Engineer: The target is a putative O-linked N-acetylglucosamine transferase of the SPINDLY family, from Cyanophyceae.

Target sequence: MALSLNNLAGLYDSQGRYTEAEPLHLEALDLRKRLLGDNHPDVATSLNNLAALYRSQGRYTEAEPLYLEAINIFRERLGENHPHTQTVYQNYLRMLSQLPEAELRQRFPDEVVEMLKPKPPHP

Starting minibinder sequence: MTEEEKALAWFKRLYKKIKEYYKKTGDKKGLEIALDILFILFRFMYGIGEEAEKYMKEEEAKDQ

Co-folded model of the target and the binder:
């Protein structure tokens, strides 16, 4: 059930049908939490997928906590070096790089912002 | 110094800078998120997750 919901949501995501994908991602997430527990790697997969949906729509405030929760689960259950953990790190960093520079500078020192949005030096 | 040792020293400097940055605002949730991002950046770019996490736990204990 949850795998089939995830696959259909992914199909809608690939077609840009975000309003149709969102309820399927939410149902898959809820079902996996009920069946497997909140700390299961498949729950982290659903969180990552839902976060990616929100990121694609520019809904970064909604995406960020989902990425962080997925990261925590994957790191704890699979380890830092696991491909799933590395993928969600990359996805999260990609989202942050898409935030407005002014917003990032309100949240972080310039050195961290430069790591997220590297720029060539100006003459 | 090894590249790992250099990266850890850099992590520690930025960790302290971020804590000072947020000390002025009192924004504890913002601080937690910023430190998580710093950890993820250094884990992803330099592979120092275990040493960085150990450092963070030690520093949190001092704040008690």
């Amino acid at each position: 059930m949850a795998l089939s919901l995830n696959n259909l949501a992914g199909l809608y995501d690939s077609q840009g049908r975000y309003t149709e994908a969102e309820p399927l991602h939410l149902e898959a997430l809820d079902l996996r939490k009920r069946l497997l527990g909140d700390n299961h790697p498949d729950v982290a997969t659903s969180l990552n997928n839902l976060a990616a949906l929100y990121r694609s729509q520019g809904r970064y405030t909604e995406a960020e906590p989902l990425y962080l929760e997925a990261i925590n689960i994957f790191r704890e259950r699979l380890g830092e070096n696991h491909p799933h953990t590395q993928t969600v790190y990359q996805n999260y960093l990609r989202m942050l790089s898409q935030l407005p520079e002014a917003e990032l500078r309100q949240r972080f020192p310039d050195e961290v912002v430069e790591m997220l949005k590297p720029k060539p030096p100006h003459p | 110094m090894t590249e790992e040792e250099k990266a850890l020293a850099w992590f520690k400097r930025l960790y302290k800078k971020i804590k000072e940055y947020y000390k002025k605002t009192g924004d504890k949730k913002g601080l937690e998120i910023a430190l998580d991002i710093l950890f993820i950046l250094f884990r992803f770019m330099y592979g120092i997750g275990e040493e960085a996490e150990k450092y963070m736990k030690e520093e949190e204990a001092k704040d008690q």

Analyst: All structures and binding effects here come from computation rather than measurement.

Engineer: What does Leu14Tyr do in the binder's first helix?

Analyst: Predicted affinity falls sharply. Leu14 rests against the target's Glu111, and with tyrosine there is no reliable bound arrangement to inspect. The larger, rigid ring may not fit the space that leucine occupies.

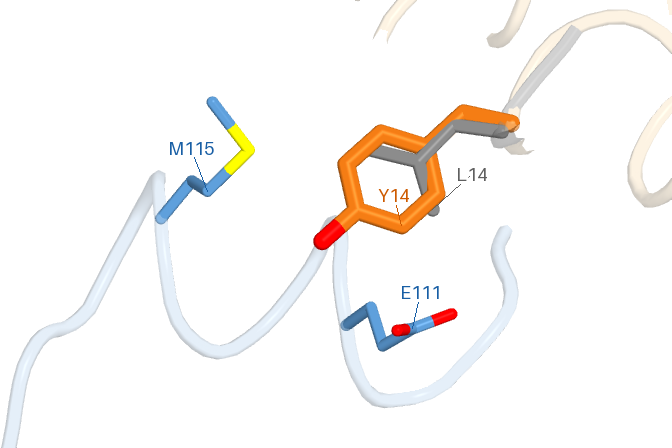
Leu14Tyr is overlaid on the earlier design's pose, with the old side chain gray, the new one orange, and target residues Glu111 and Met115 blue. Throughout, dashed lines are the polar contacts of just the one model drawn; only those that persist from model to model count as bonds in the text.

Engineer: And Leu41Trp, in the second helix?

Analyst: It is predicted to diminish binding. Leu41 sits in a hydrophobic patch formed by the target's Leu93, Met115 and Leu116. Tryptophan is also hydrophobic but perhaps too bulky, though the variant cannot be placed confidently enough to tell.

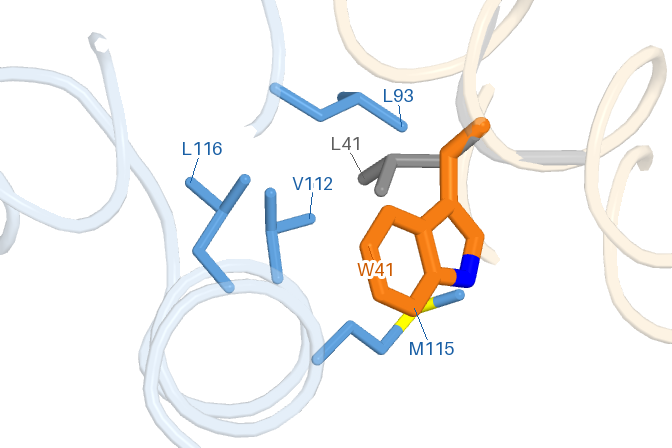
Leu41Trp is overlaid on the earlier design's pose beside target residues Leu93, Val112, Met115 and Leu116.

Engineer: How does Ile18Phe/Met45Phe fare?

Analyst: Predicted affinity is lower. Ile18 lies against the target's Pro109, while Met45 only grazes its Met115. The two rings could crowd the interface, but the pose is uncertain and neither replacement can be blamed alone.

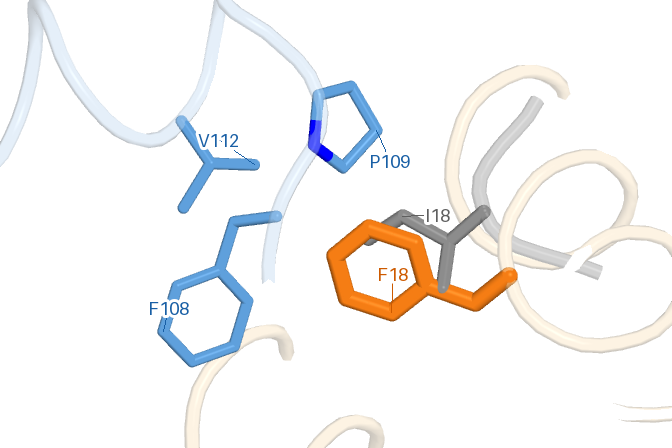
Ile18Phe is shown with target residues Phe108, Pro109 and Val112.

Engineer: What about Arg43Gln, in the second helix?

Analyst: Predicted affinity rises sharply, and this becomes the working design. Glutamine gives up arginine's salt bridge to the target's Glu80, yet still hydrogen-bonds to that residue's backbone and to Asn81, and still packs against Glu80 and Tyr89. Elsewhere, the binder's Trp10 gains a hydrogen bond and Arg13 a salt bridge to target Glu111, while binder Tyr21 gains a hydrogen bond to the target's Phe108 backbone. Removing the broad guanidinium group may let the whole binder settle better.

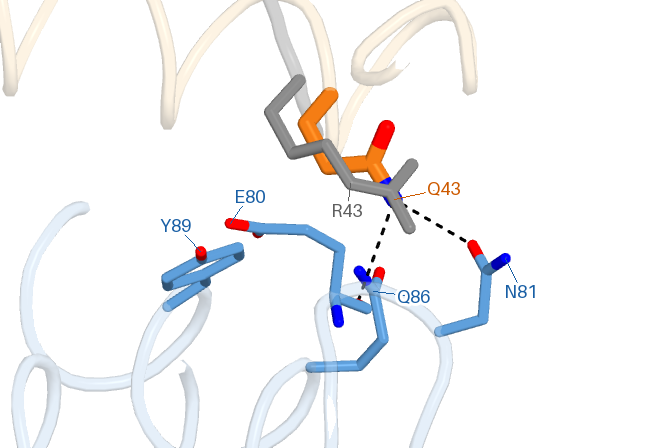
Arg43Gln is shown with target residues Glu80, Asn81, Gln86 and Tyr89.

Engineer: What happens with Tyr21Met, in the first helix?

Analyst: It is predicted to boost binding and is carried forward. Tyrosine hydrogen-bonds to the target backbone at Arg105 and Phe108 and touches Arg107, Phe108 and Pro109. Methionine loses both bonds but retains the packing and adds the target's Gln106. A flexible, nonpolar chain may follow this helix-to-loop surface more comfortably.

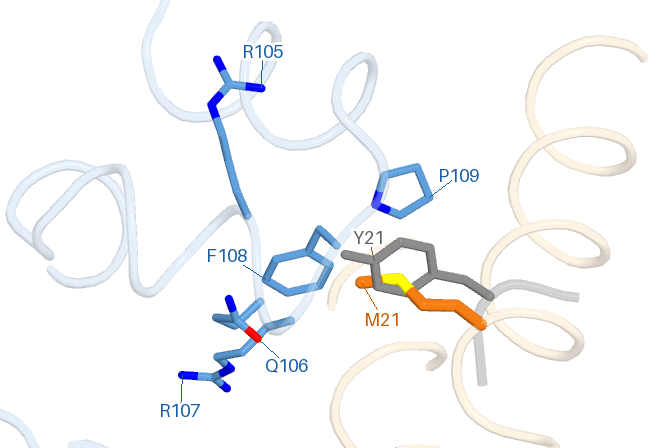
Tyr21Met appears beside the target stretch from Arg105 to Pro109.

Engineer: And Ile18Trp on that background?

Analyst: Predicted affinity is far lower. Isoleucine contacts the target's Pro109, whereas the tryptophan variant has no dependable pose. Together with the earlier pair containing phenylalanine here, this suggests little room for an aromatic ring.

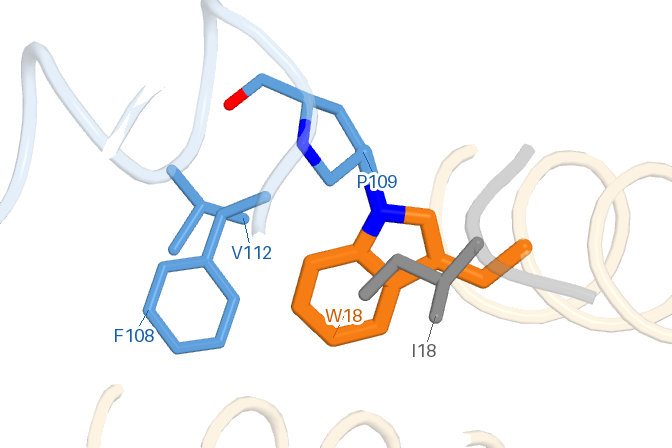
Ile18Trp is shown with target residues Phe108, Pro109 and Val112.

Engineer: How about Leu14Ile/Leu38Met?

Analyst: Predicted affinity falls. Isoleucine touches the target's Glu111 and Val112, just as Leu14 now does, and Met38 packs against Val112, which Leu38 only brushes. The binder's Phe44 picks up target Tyr89, but its Ile33 loses target Leu68. These mixed changes do not clearly explain the decline or single out either replacement.

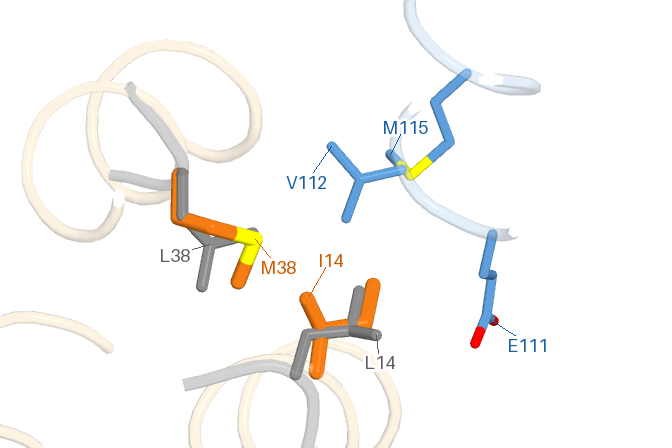
Leu14Ile/Leu38Met is shown with target residues Glu111, Val112 and Met115.

Engineer: What does Leu41Lys do?

Analyst: It is predicted to diminish binding greatly. Lysine still reaches the target's Leu93 and Met115, even hydrogen-bonding to the Met115 backbone, but loses Leu116. The binder's Ile33 and Leu38 gain contacts, while its Trp10, Leu14 and Met21 lose some. The likely cost is placing a charge in a hydrophobic patch, where a hydrogen bond scarcely makes up for the water stripped away.

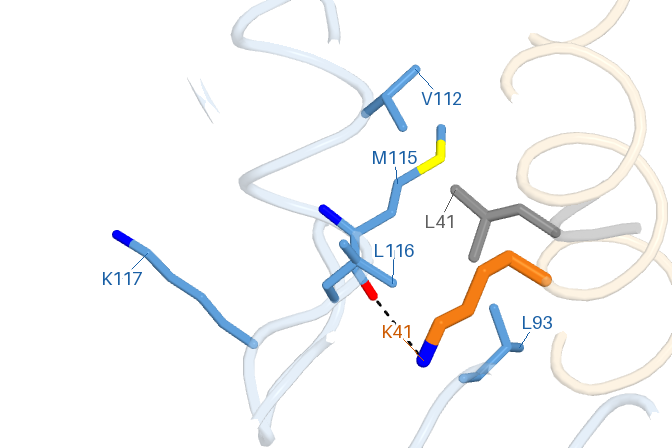
Leu41Lys appears among target residues Leu93, Val112, Met115, Leu116 and Lys117.

Engineer: And Ile37Val/Phe44Leu, both in the second helix?

Analyst: Predicted affinity is higher, so both join the working design. Valine preserves isoleucine's contacts with the target's Tyr92, Leu96 and Phe108. Leucine preserves phenylalanine's with target Gln90 and Leu93, and adds Gln86 and Tyr89. The smaller side chains may seat this helix better, although the binder's Trp10, Leu14 and Ile40 lose some contact. The credit belongs to the pair.

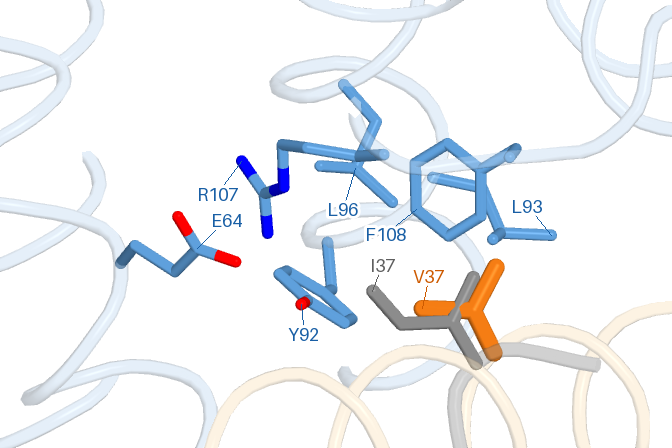
Ile37Val is shown with target residues including Tyr92, Leu96 and Phe108.

Engineer: What comes of Gln43Lys?

Analyst: Predicted affinity is about the same, and glutamine stays. In the working design, Gln43 now only hydrogen-bonds to the target's Asn81. Lysine does so too and adds packing against target Glu80 and Tyr89, but neither that nor its positive charge brings an evident benefit.

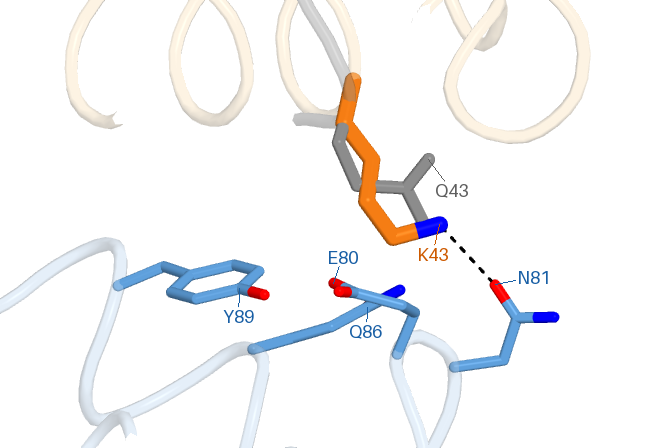
Gln43Lys is shown with target residues Glu80, Asn81, Gln86 and Tyr89.

Engineer: How does Leu14Asn compare?

Analyst: Predicted affinity falls. Asparagine trades leucine's packing against the target's Glu111 for a hydrogen bond, and touches Val112, as does binder Trp10. Meanwhile, the binder's Met21 and Phe42 lose target Gln106 and Met115, respectively. An amide is costly to remove from water, so the new bond may not repay the loss of leucine's nonpolar surface.

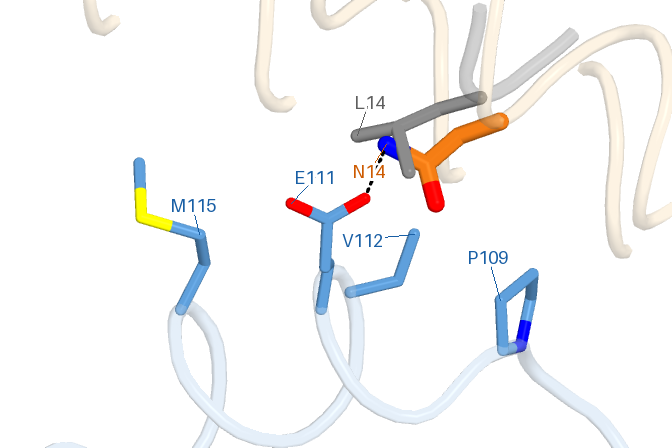
Leu14Asn appears beside target residues Pro109, Glu111, Val112 and Met115.

Engineer: What about Tyr22Arg/Leu44Phe?

Analyst: The pair is predicted to diminish binding. Arg22 retains tyrosine's hydrogen bond to the target's Arg107 backbone but no longer packs against that residue. Restoring Phe44 gives up target Gln86 and Tyr89. Elsewhere, binder Ile40 gains target Ile71, and binder Met21 loses target Gln106. Poorer packing at either replaced position could be responsible.

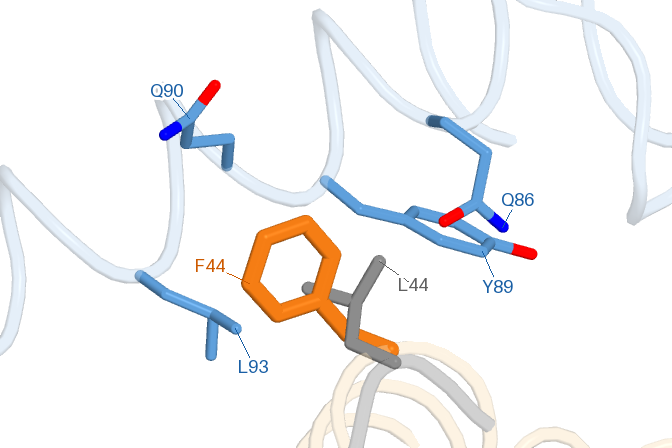
Leu44Phe is shown with target residues Gln86, Tyr89, Gln90 and Leu93.

Engineer: And Lys17Ile/Ala34Arg?

Analyst: Predicted affinity is lower. Ile17 still touches the target's Pro109 but cannot form lysine's salt bridge to Glu111. Arg34 keeps alanine's contact with target Phe108 while pressing a positive charge against Arg107, and binder Met21 loses target Gln106 and Arg107. Both lost attraction and added repulsion are plausible causes, and this variant does not separate them.

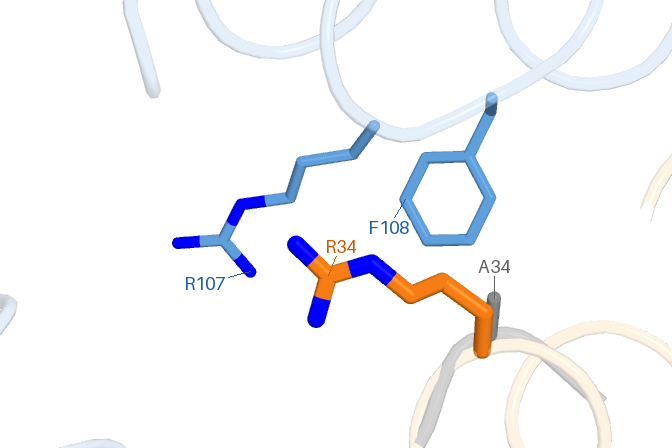
Ala34Arg appears beside target residues Arg107 and Phe108.

Engineer: What does Tyr22Trp do?

Analyst: It leaves predicted affinity essentially unchanged, so tyrosine stays. Both rings lie against the target's Arg107 and hydrogen-bond to its backbone, apparently doing the same job. The binder's Trp10 and Leu14 regain contacts with target Glu111 and Val112, without a clear advantage.

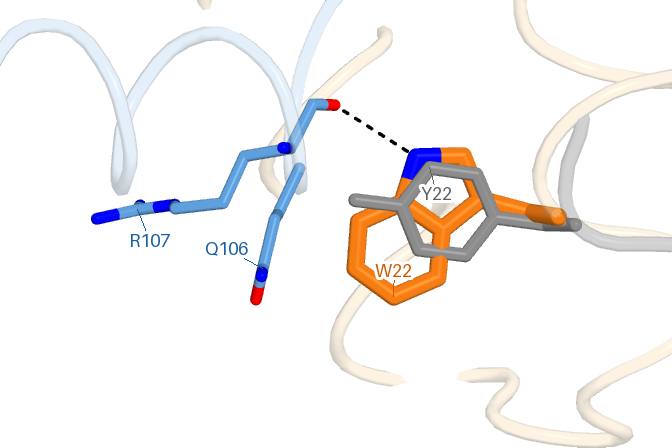
Tyr22Trp is shown with target residues Gln106 and Arg107.

Engineer: And Tyr22Glu?

Analyst: Here predicted affinity falls. Although opposite in charge to the target's Arg107, glutamate makes no lasting contact with the target. Tyrosine's packing and hydrogen bond disappear, and binder Met21 loses target Gln106 and Arg107. The site seems to prefer a ring that can donate a hydrogen bond over a complementary charge.

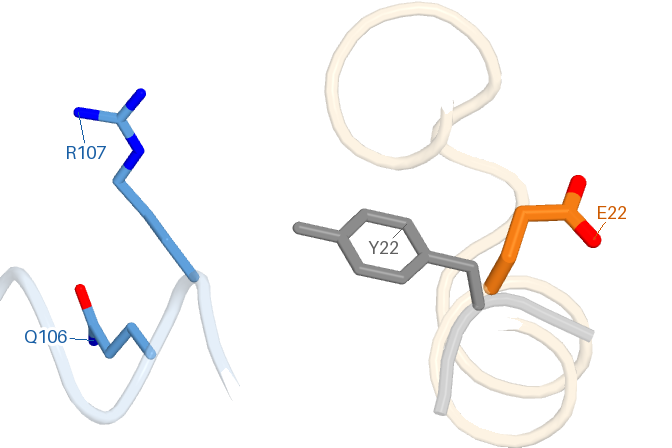
Tyr22Glu is shown with target residues Gln106 and Arg107.

Engineer: How does Asp36Tyr fare in the second helix?

Analyst: Predicted affinity holds about level, and aspartate is retained. Asp36 forms a salt bridge with the target's Arg75. Tyrosine instead packs against target Leu68, Ile71 and Arg75 and hydrogen-bonds to Asn72 and Arg75, while binder Glu53 takes up a salt bridge to that arginine. The two arrangements may be worth roughly the same.

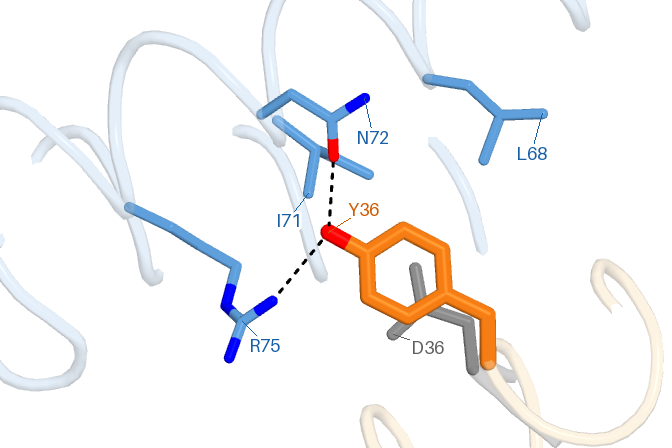
Asp36Tyr appears among target residues Leu68, Ile71, Asn72 and Arg75.

Engineer: What about Val37Leu?

Analyst: It is predicted to diminish binding. Leucine keeps the target's Leu96 and Phe108 but leaves Tyr92 and reaches Val112 and Leu116. The binder's Leu41 loses its own contact with Leu116, which suggests that the longer side chain intrudes on its neighbor's space.

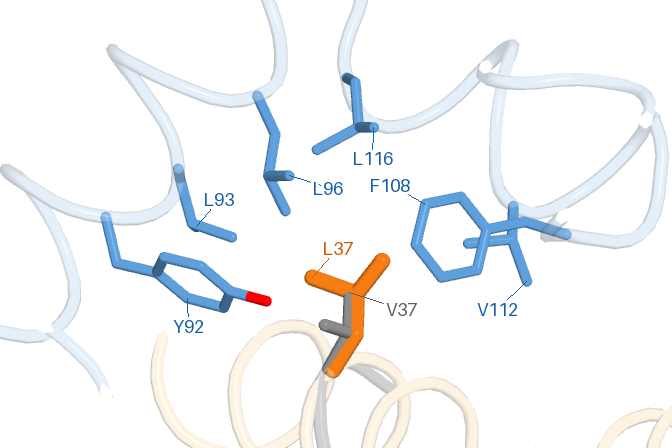
Val37Leu is shown with target residues including Tyr92, Leu96, Phe108, Val112 and Leu116.

Engineer: And Gln43Glu?

Analyst: Predicted affinity barely moves, so glutamine remains. Glutamate exchanges the hydrogen bond to the target's Asn81 for one to Gln86 and touches Tyr89, perhaps offsetting repulsion from nearby target Glu80. Since lysine, glutamine and glutamate fare alike, charge does not appear decisive here.

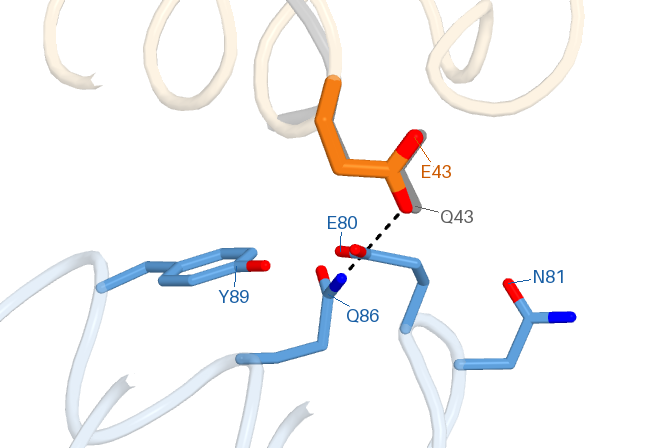
Gln43Glu is shown with target residues Glu80, Asn81, Gln86 and Tyr89.

Engineer: Which design comes out best overall?

Analyst: The one carrying Tyr21Met/Ile37Val/Arg43Gln/Phe44Leu. Its predicted affinity is far higher than the starting design's, and its interface is modelled with confidence.

Final sequence: MTEEEKALAWFKRLYKKIKEMYKKTGDKKGLEIALDVLFILFQLMYGIGEEAEKYMKEEEAKDQ

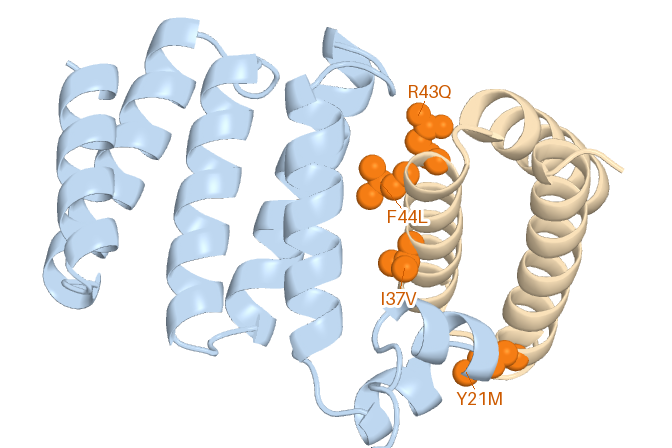
The whole final complex shows the target in pale blue and the binder in pale orange, with the side chains changed by Tyr21Met/Ile37Val/Arg43Gln/Phe44Leu as orange spheres.

Engineer: What does this target want from a binder?

Analyst: The predictions favor modestly sized hydrophobic side chains on the second helix. The binder's Val37, Ile40, Leu41 and Leu44 cover a surface built around the target's Tyr89, Tyr92, Leu93, Leu96, Phe108, Met115 and Leu116, with the binder's small Ala34 also against Phe108.

On the first helix, they favor Leu14 beside target Glu111, Ile18 on target Pro109, and flexible Met21 along the target's Gln106 to Pro109. Binder position 22 suits an aromatic hydrogen-bond donor, either tyrosine or tryptophan. The best design also keeps its Lys17 paired with target Glu111, and its Trp10, Phe42 and Met45 around target Met115. There is more freedom at binder position 36, which accepts aspartate or tyrosine, and at 43, which accepts glutamine, lysine or glutamate.

The predictions argue against large rings at binder positions 14, 18 and 41, asparagine at 14, glutamate at 22, leucine at 37, lysine at 41 and arginine at 43. Arginine at 34 is suspect too, though only as part of a pair. Overall, they favor side chains that fit the local shape and polarity, and an extra hydrogen bond or salt bridge does not by itself mean higher predicted affinity.